User: What surface of the GpE family phage tail protein does this 94-residue minibinder cover?
Target: MRAPSDQPPSKETQTLDLALRPLDEVLLLVLKIQPSEIAELDMDDYWHWIDAAEREIKRRVDATKQS
Starting binder: PYKDAGNPEKMIGSIKRGLDRLERENADNPDIVAAARKLKEALDIVEQNPDQPVDIEKLREDVSAAIRANPGSIEALIIESVIEMVEVIQAQRQ

Predicted starting complex, target first:
Amino acid sequence: MRAPSDQPPSKETQTLDLALRPLDEVLLLVLKIQPSEIAELDMDDYWHWIDAAEREIKRRVDATKQS
Amino acid sequence: PYKDAGNPEKMIGSIKRGLDRLERENADNPDIVAAARKLKEALDIVEQNPDQPVDIEKLREDVSAAIRANPGSIEALIIESVIEMVEVIQAQRQ
């Protein structure tokens, strides 16, 4: 559950949250970035962290491959 | 990304930059390249013609090859999330 705030999120923010939920889960599960930290990112920073998560996933996949 | 929820012009620009990166990083995957380009076209329409909504179901169909070919990948998740963001931005401009 997200921490409560003094202002309820707008309808636009709520629908954006739903749209980004699968990517937010990647950031949490792969990089351990918490939802409250994600909420503070602008979209460009968000993409940078998504890219970092992709690199980490690739590294984990490559590590499971045997030669 | 939630701070920009009320600023559709800023959101569109940022999403296009994310799609440019997706396209560049996956240049050898034609399904992903096509999906990224289709999503950028949809954002251009939303930006330039806010009174003429993008057909979200057609957009979803147009990018479906990338999603089916890359199930569960981060690229497919990005594509899915961008579709939803197009719908959000379009609704804001109504």

Reply: It covers a mostly helical face, where the target's hydrophobic Leu16, Leu20, Leu23, Met43, Tyr46 and Trp47 lie among acidic residues such as Asp24, Asp44, Asp51 and Glu54. The binder meets it with its N-terminal loop and its first and fourth helices. All structures and binding outcomes here are computational predictions, not assay results.

User: What does Y2H/S14V/M85W do to the starting binder?

Reply: It is predicted to diminish binding sharply, so the start remains the running best. Binder Tyr2 normally hydrogen-bonds to target Asp17 and Asp24, while binder Ser14 and Met85 contact target Trp47. The candidate has no reliable modelled pose, so the cause is unclear.

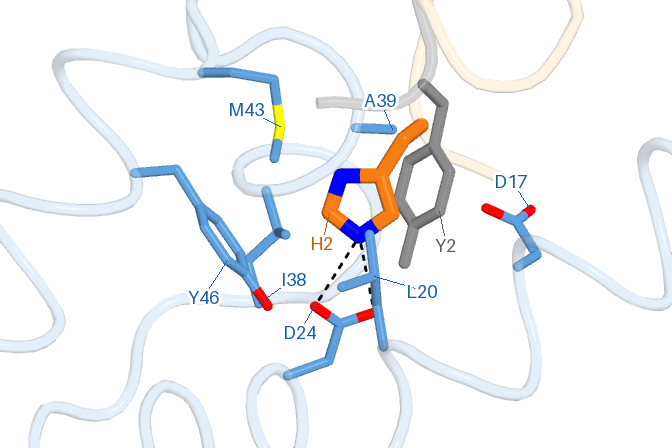
Y2H near target Asp17, Leu20 and Asp24, with the old side chain gray, the new one orange and target residues blue. Only one of the repeated predictions is pictured each time, with dashes for its possible hydrogen bonds; some don't hold up in repeat predictions, and the text doesn't count them.

User: And P1K/Y2F/R17H/L77W?

Reply: Predicted binding is about unchanged, and the start stays. Binder Phe2 keeps much of tyrosine's packing but cannot make its hydrogen bonds. Binder Lys1 forms salt bridges with target Asp17 and Asp24, perhaps compensating. Binder His17 hydrogen-bonds to target Asp44 in place of a salt bridge, and binder Trp77 reaches target Pro22 and Val26.

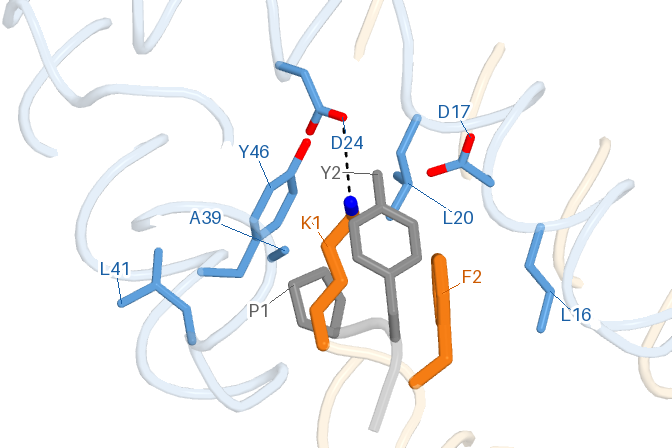
P1K and Y2F beside target Asp17, Leu20 and Asp24.

User: What about S14H/L77W?

Reply: This is expected to be a much weaker binder and is dropped. Binder His14 retains serine's contacts with target Met43 and Trp47, while binder Trp77 lies against target Glu25 and Val26. The previous candidate tolerates L77W, casting suspicion on histidine, though its contacts reveal no fault.

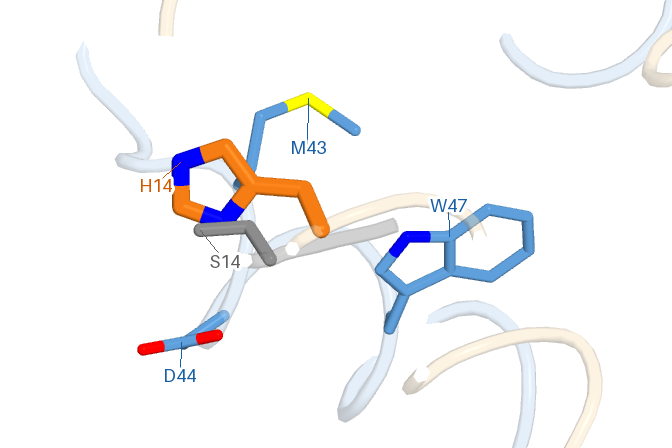
S14H with target Met43, Asp44 and Trp47.

User: How does P1A/S81Q/M85Q fare?

Reply: It is predicted to diminish binding greatly and is set aside. Binder Ala1 loses proline's packing against target Leu20 and Met43, and binder Gln81 lacks serine's hydrogen bond to the backbone of target Ala19. Binder Gln85 keeps target Leu20 but loses Leu16 and Trp47, plausibly because a polar amide suits that greasy patch poorly.

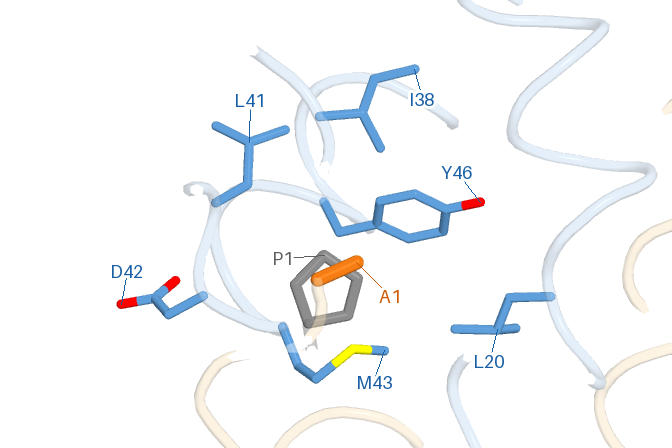
P1A among target Leu20, Ile38, Met43 and Tyr46.

User: What happens with Y2V/D4L/S14M/I74M?

Reply: A far weaker binder is expected, so the start holds. The mutations remove the binder's aromatic ring beside target Leu16 and Leu20 and enlarge its small serine beside target Met43. Either could hurt, but there is no dependable pose to interpret.

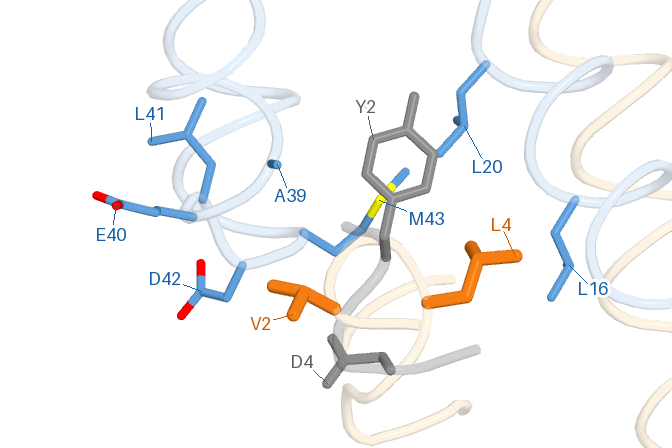
Y2V and D4L near target Leu16, Leu20 and Asp42.

User: And Y2F/K3E/E25Y/I74Y?

Reply: These are predicted to diminish binding severely and are discarded. Again the pose is too uncertain to read. Y2F is tolerated in an earlier combination, so other suspects include the binder's new negative charge beside target Glu40 and its bulky Tyr74 near target Ile50 and Glu54.

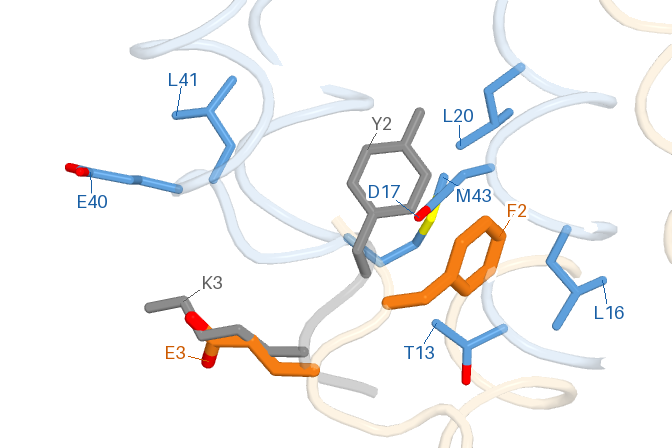
Y2F and K3E near target Asp17, Leu20 and Glu40.

User: What does I15V/Q92M do?

Reply: It leaves predicted binding essentially level and is not kept. Binder Val15 rests against target Trp47, which isoleucine only grazes, but binder Met85 loses that contact. Binder Met92 touches target Glu12, just as glutamine does.

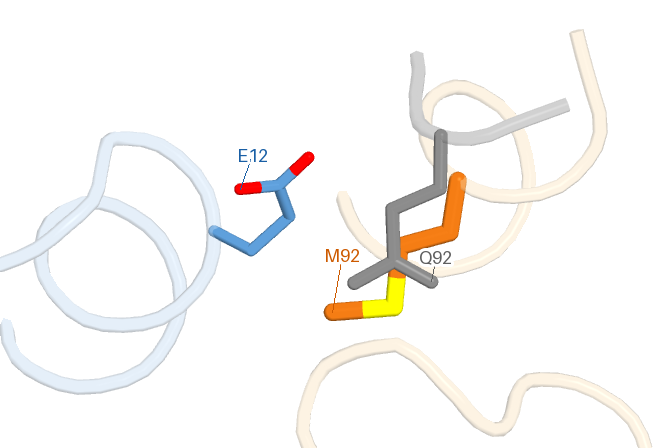
Q92M beside target Glu12.

User: How about R21K/S81I/M85W?

Reply: This candidate is expected to be a weaker binder, leaving the start in place. Binder Lys21 gains a salt bridge to target Asp51 but approaches the like-charged target Arg55. Binder Ile81 and Trp85 spread further over the hydrophobic patch, yet the hydrogen bonds to target Ala19 and Asp24 disappear. Extra bulk may unsettle the fit.

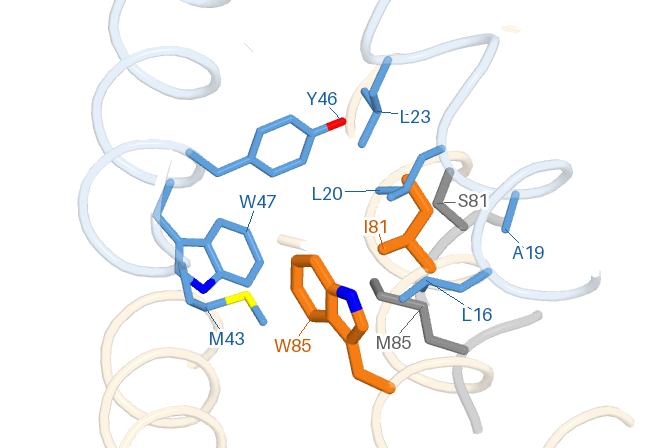
M85W and S81I against target Ala19, Leu20 and Trp47.

User: And P1N/Y2E/M11V/S81F?

Reply: The set is predicted to diminish binding and is rejected. Binder Asn1 and Glu2 make no lasting contact, giving up the packing of proline and tyrosine around target Leu20. Binder Val11 touches target Met43 instead of Leu16. Binder Phe81 reaches widely across the hydrophobic patch, but the whole pose shifts.

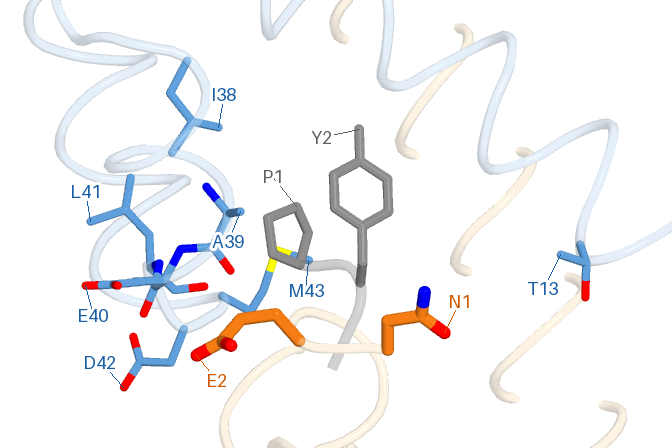
Y2E and P1N near target Thr13, Ile38 and Met43.

User: What comes of Y2L/D4Q/A5H/I78L?

Reply: Little change in binding is predicted, and the start stays. Binder Leu2 still covers target Leu16, Asp17 and Leu20, suggesting that hydrophobic packing can serve here without a ring. Binder Gln4 meets target Asp42, binder His5 loses target Glu12, and binder Leu78 holds target Trp47 while releasing Leu23 and Ile50.

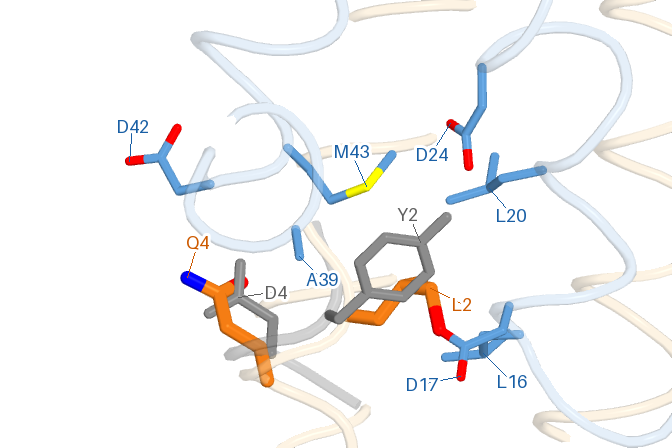
Y2L and D4Q by target Leu16, Leu20 and Asp42.

User: What about I15T/I74V/I78T?

Reply: This is expected to be a stronger binder and becomes the running best. Binder Thr15 packs against target Trp47 and hydrogen-bonds to it. Binder Val74 keeps target Glu54 but loses Ile50, and binder Thr78 only skims isoleucine's former partners. Elsewhere, binder Lys10 gains a salt bridge to target Asp42. Smaller side chains may seat the helices better, though no mutation is isolated.

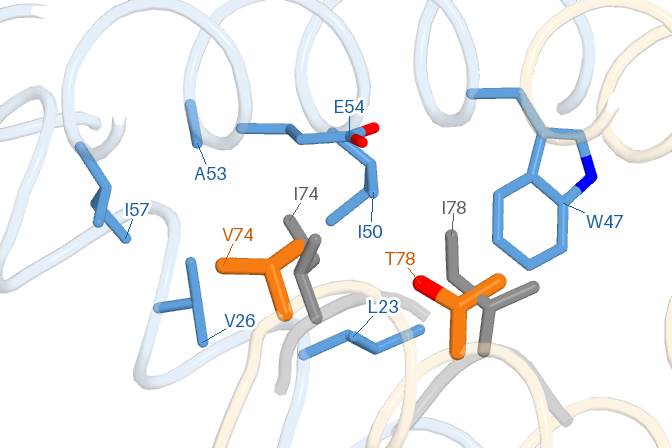
I74V and I78T facing target Leu23, Trp47, Ile50 and Glu54.

User: On that design, what does K3D/G13A/E25K/P53E do?

Reply: It is predicted to diminish binding and is not carried forward. Binder Lys25 replaces a repulsion with salt bridges to target Asp51 and Glu54, although it nears target Arg55. Binder Asp3 loses lysine's salt bridge and backbone hydrogen bond to target Glu40, which may outweigh that gain. Binder positions 13 and 53 make no persistent contact either way.

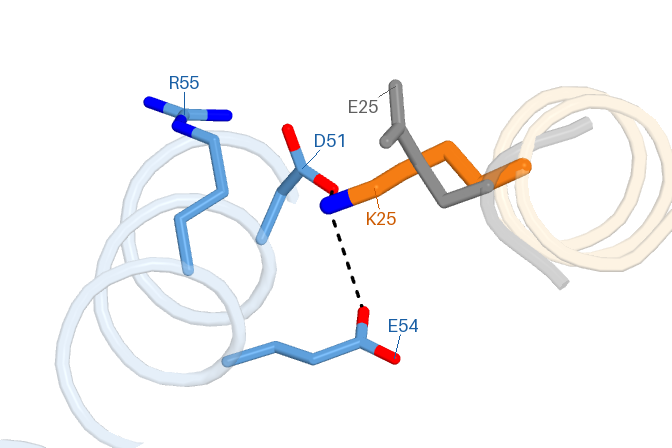
E25K with target Asp51, Glu54 and Arg55.

User: And Y2W/V74K/T78V?

Reply: Expect a much weaker binder; the running best stands. Binder Trp2 reaches target Pro9 and Ala39 but abandons Leu16, Leu20 and the hydrogen bond to Asp24, perhaps because it is too large for tyrosine's place. The salt bridges from binder Lys74 to target Asp51 and Glu54, and the packing of binder Val78 on target Leu23 and Trp47, apparently cannot compensate.

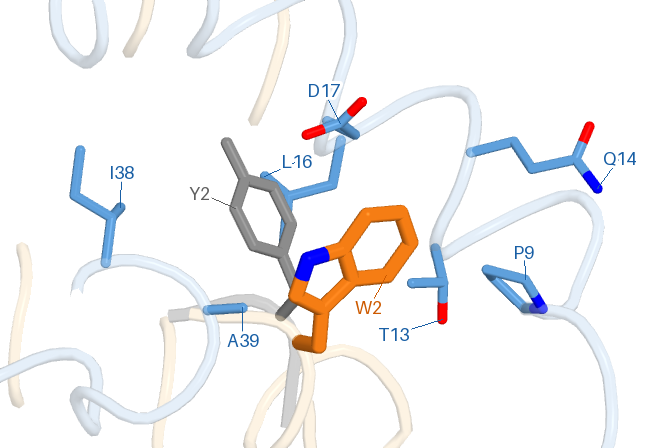
Y2W near target Pro9, Thr13, Leu16 and Ala39.

User: How does G18M/E75A/Q92M/R93M compare?

Reply: It is predicted to boost binding and takes over as the running best. Binder Met18 packs against target Trp47, which glycine hardly reaches. Binder Ala75 removes a repulsion with target Glu54, at the cost of a salt bridge to target Lys58. Binder Met92 still touches target Glu12, and binder Met93 has no stable contact. Positions 18 and 75 are the likelier contributors.

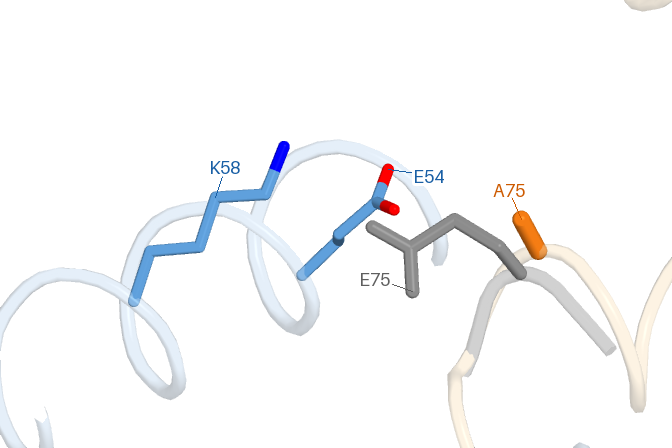
E75A beside target Glu54 and Lys58.

User: What if V74N/M85L is added?

Reply: A weaker binder is expected, so neither is kept. Binder Asn74 touches target Glu54 as valine does. Binder Leu85 retains target Met43 but loses Leu20 and Trp47, suggesting that methionine's long, flexible chain spans this patch better.

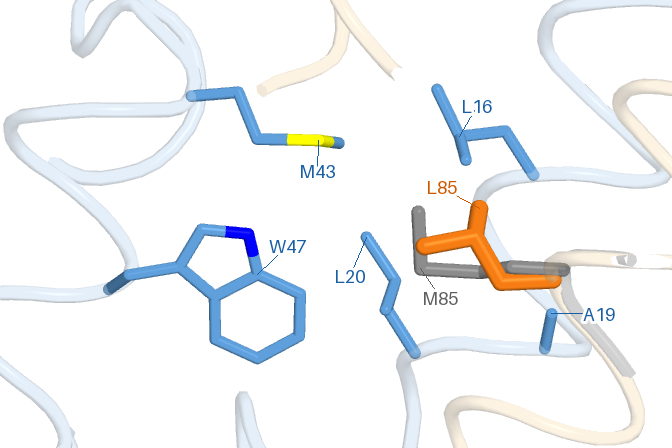
M85L among target Leu20, Met43 and Trp47.

User: And E25K/E84K?

Reply: The pair is predicted to boost binding, giving a new running best. Binder Lys25 turns repulsion from target Asp51 and Glu54 into salt bridges with both, while binder Lys84 keeps glutamate's contact with target Ala19. Both add positive charge toward an acidic target. This hints that the earlier candidate with E25K suffers from its other mutations.

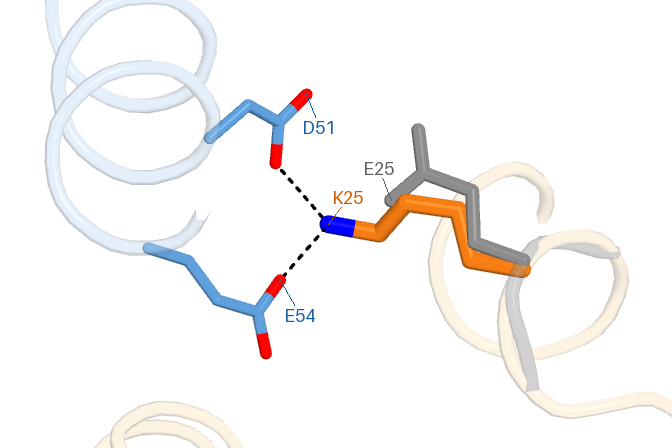
E25K with target Asp51 and Glu54.

User: What does P1L/K3N/R21D/M85A do?

Reply: It is expected to make a weaker binder and is dropped. Binder Asp21 loses arginine's salt bridge to target Asp51, and binder Ala85 is too short to cover the hydrophobic patch. Binder Leu1 and Asn3 hydrogen-bond to the target backbone, but both Leu1 and binder Tyr2 lose target Leu20.

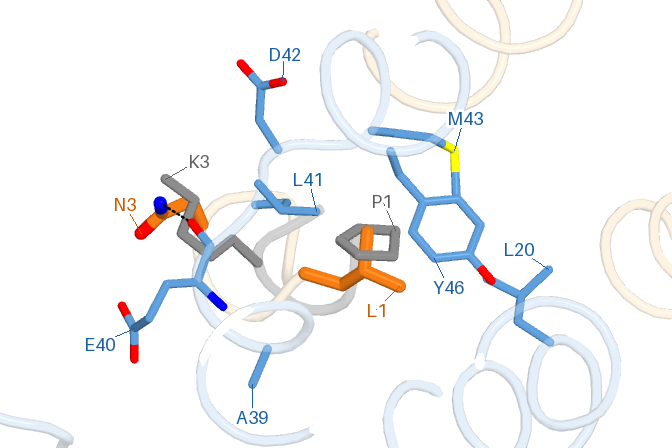
P1L and K3N near target Leu20, Glu40 and Tyr46.

User: And G6A/M11Q/S14E?

Reply: Binding is predicted to stay much the same, so the running best is retained. Binder Ala6, like glycine, only brushes target Glu12, and binder Gln11 keeps target Met43 but loses Leu16. Binder Glu14 hydrogen-bonds to the backbone of target Asp44, perhaps offsetting its closeness to the negative target Asp42.

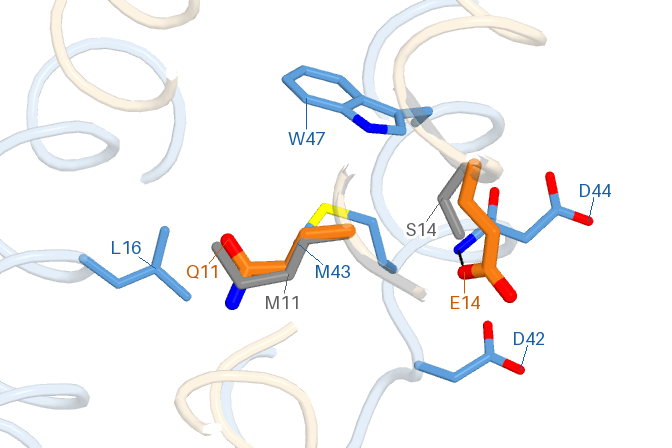
S14E and M11Q near target Leu16, Asp42, Met43 and Asp44.

User: Which design is best overall?

Reply: The one carrying I15T/G18M/E25K/I74V/E75A/I78T/E84K/Q92M/R93M. It is expected to be a far stronger binder than the start, and its interface is modelled with confidence.
Final binder: PYKDAGNPEKMIGSTKRMLDRLERKNADNPDIVAAARKLKEALDIVEQNPDQPVDIEKLREDVSAAIRANPGSVAALTIESVIKMVEVIQAMMQ

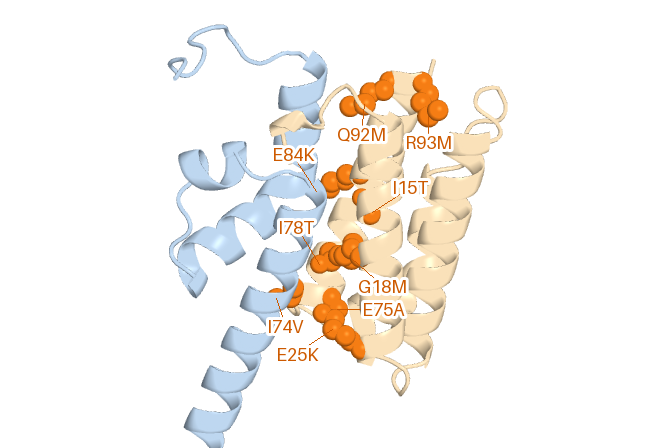
The whole final complex, with the target pale blue, the binder pale orange and side chains that differ from the start as orange spheres.

User: What does this target want from a binder?

Reply: The predictions favor well-fitted hydrophobic packing bordered by positive charge, though the mutations come in groups and individual roles are inferred.

Binder Pro1, Tyr2 and Met85 cover the patch around target Leu16, Leu20 and Met43. Position 2 also tolerates phenylalanine or leucine in some combinations, while every candidate replacing Met85 is expected to be a weaker binder. Target Trp47 suits a hydrogen bond from binder Thr15 and packing from binder Met18. Small side chains are favored at binder positions 74, 78 and 81, with Ser81 bonding to the target backbone.

Around the rim, the predictions favor binder Lys3 by target Glu40, and binder Lys10, Arg17, Arg21 and Lys25 facing target Asp42, Asp44, Asp51 and Glu54. They argue against acidic residues at binder positions 2, 3, 21 and 25, and against bulky replacements such as tryptophan at 2 or 85, even where these add contacts.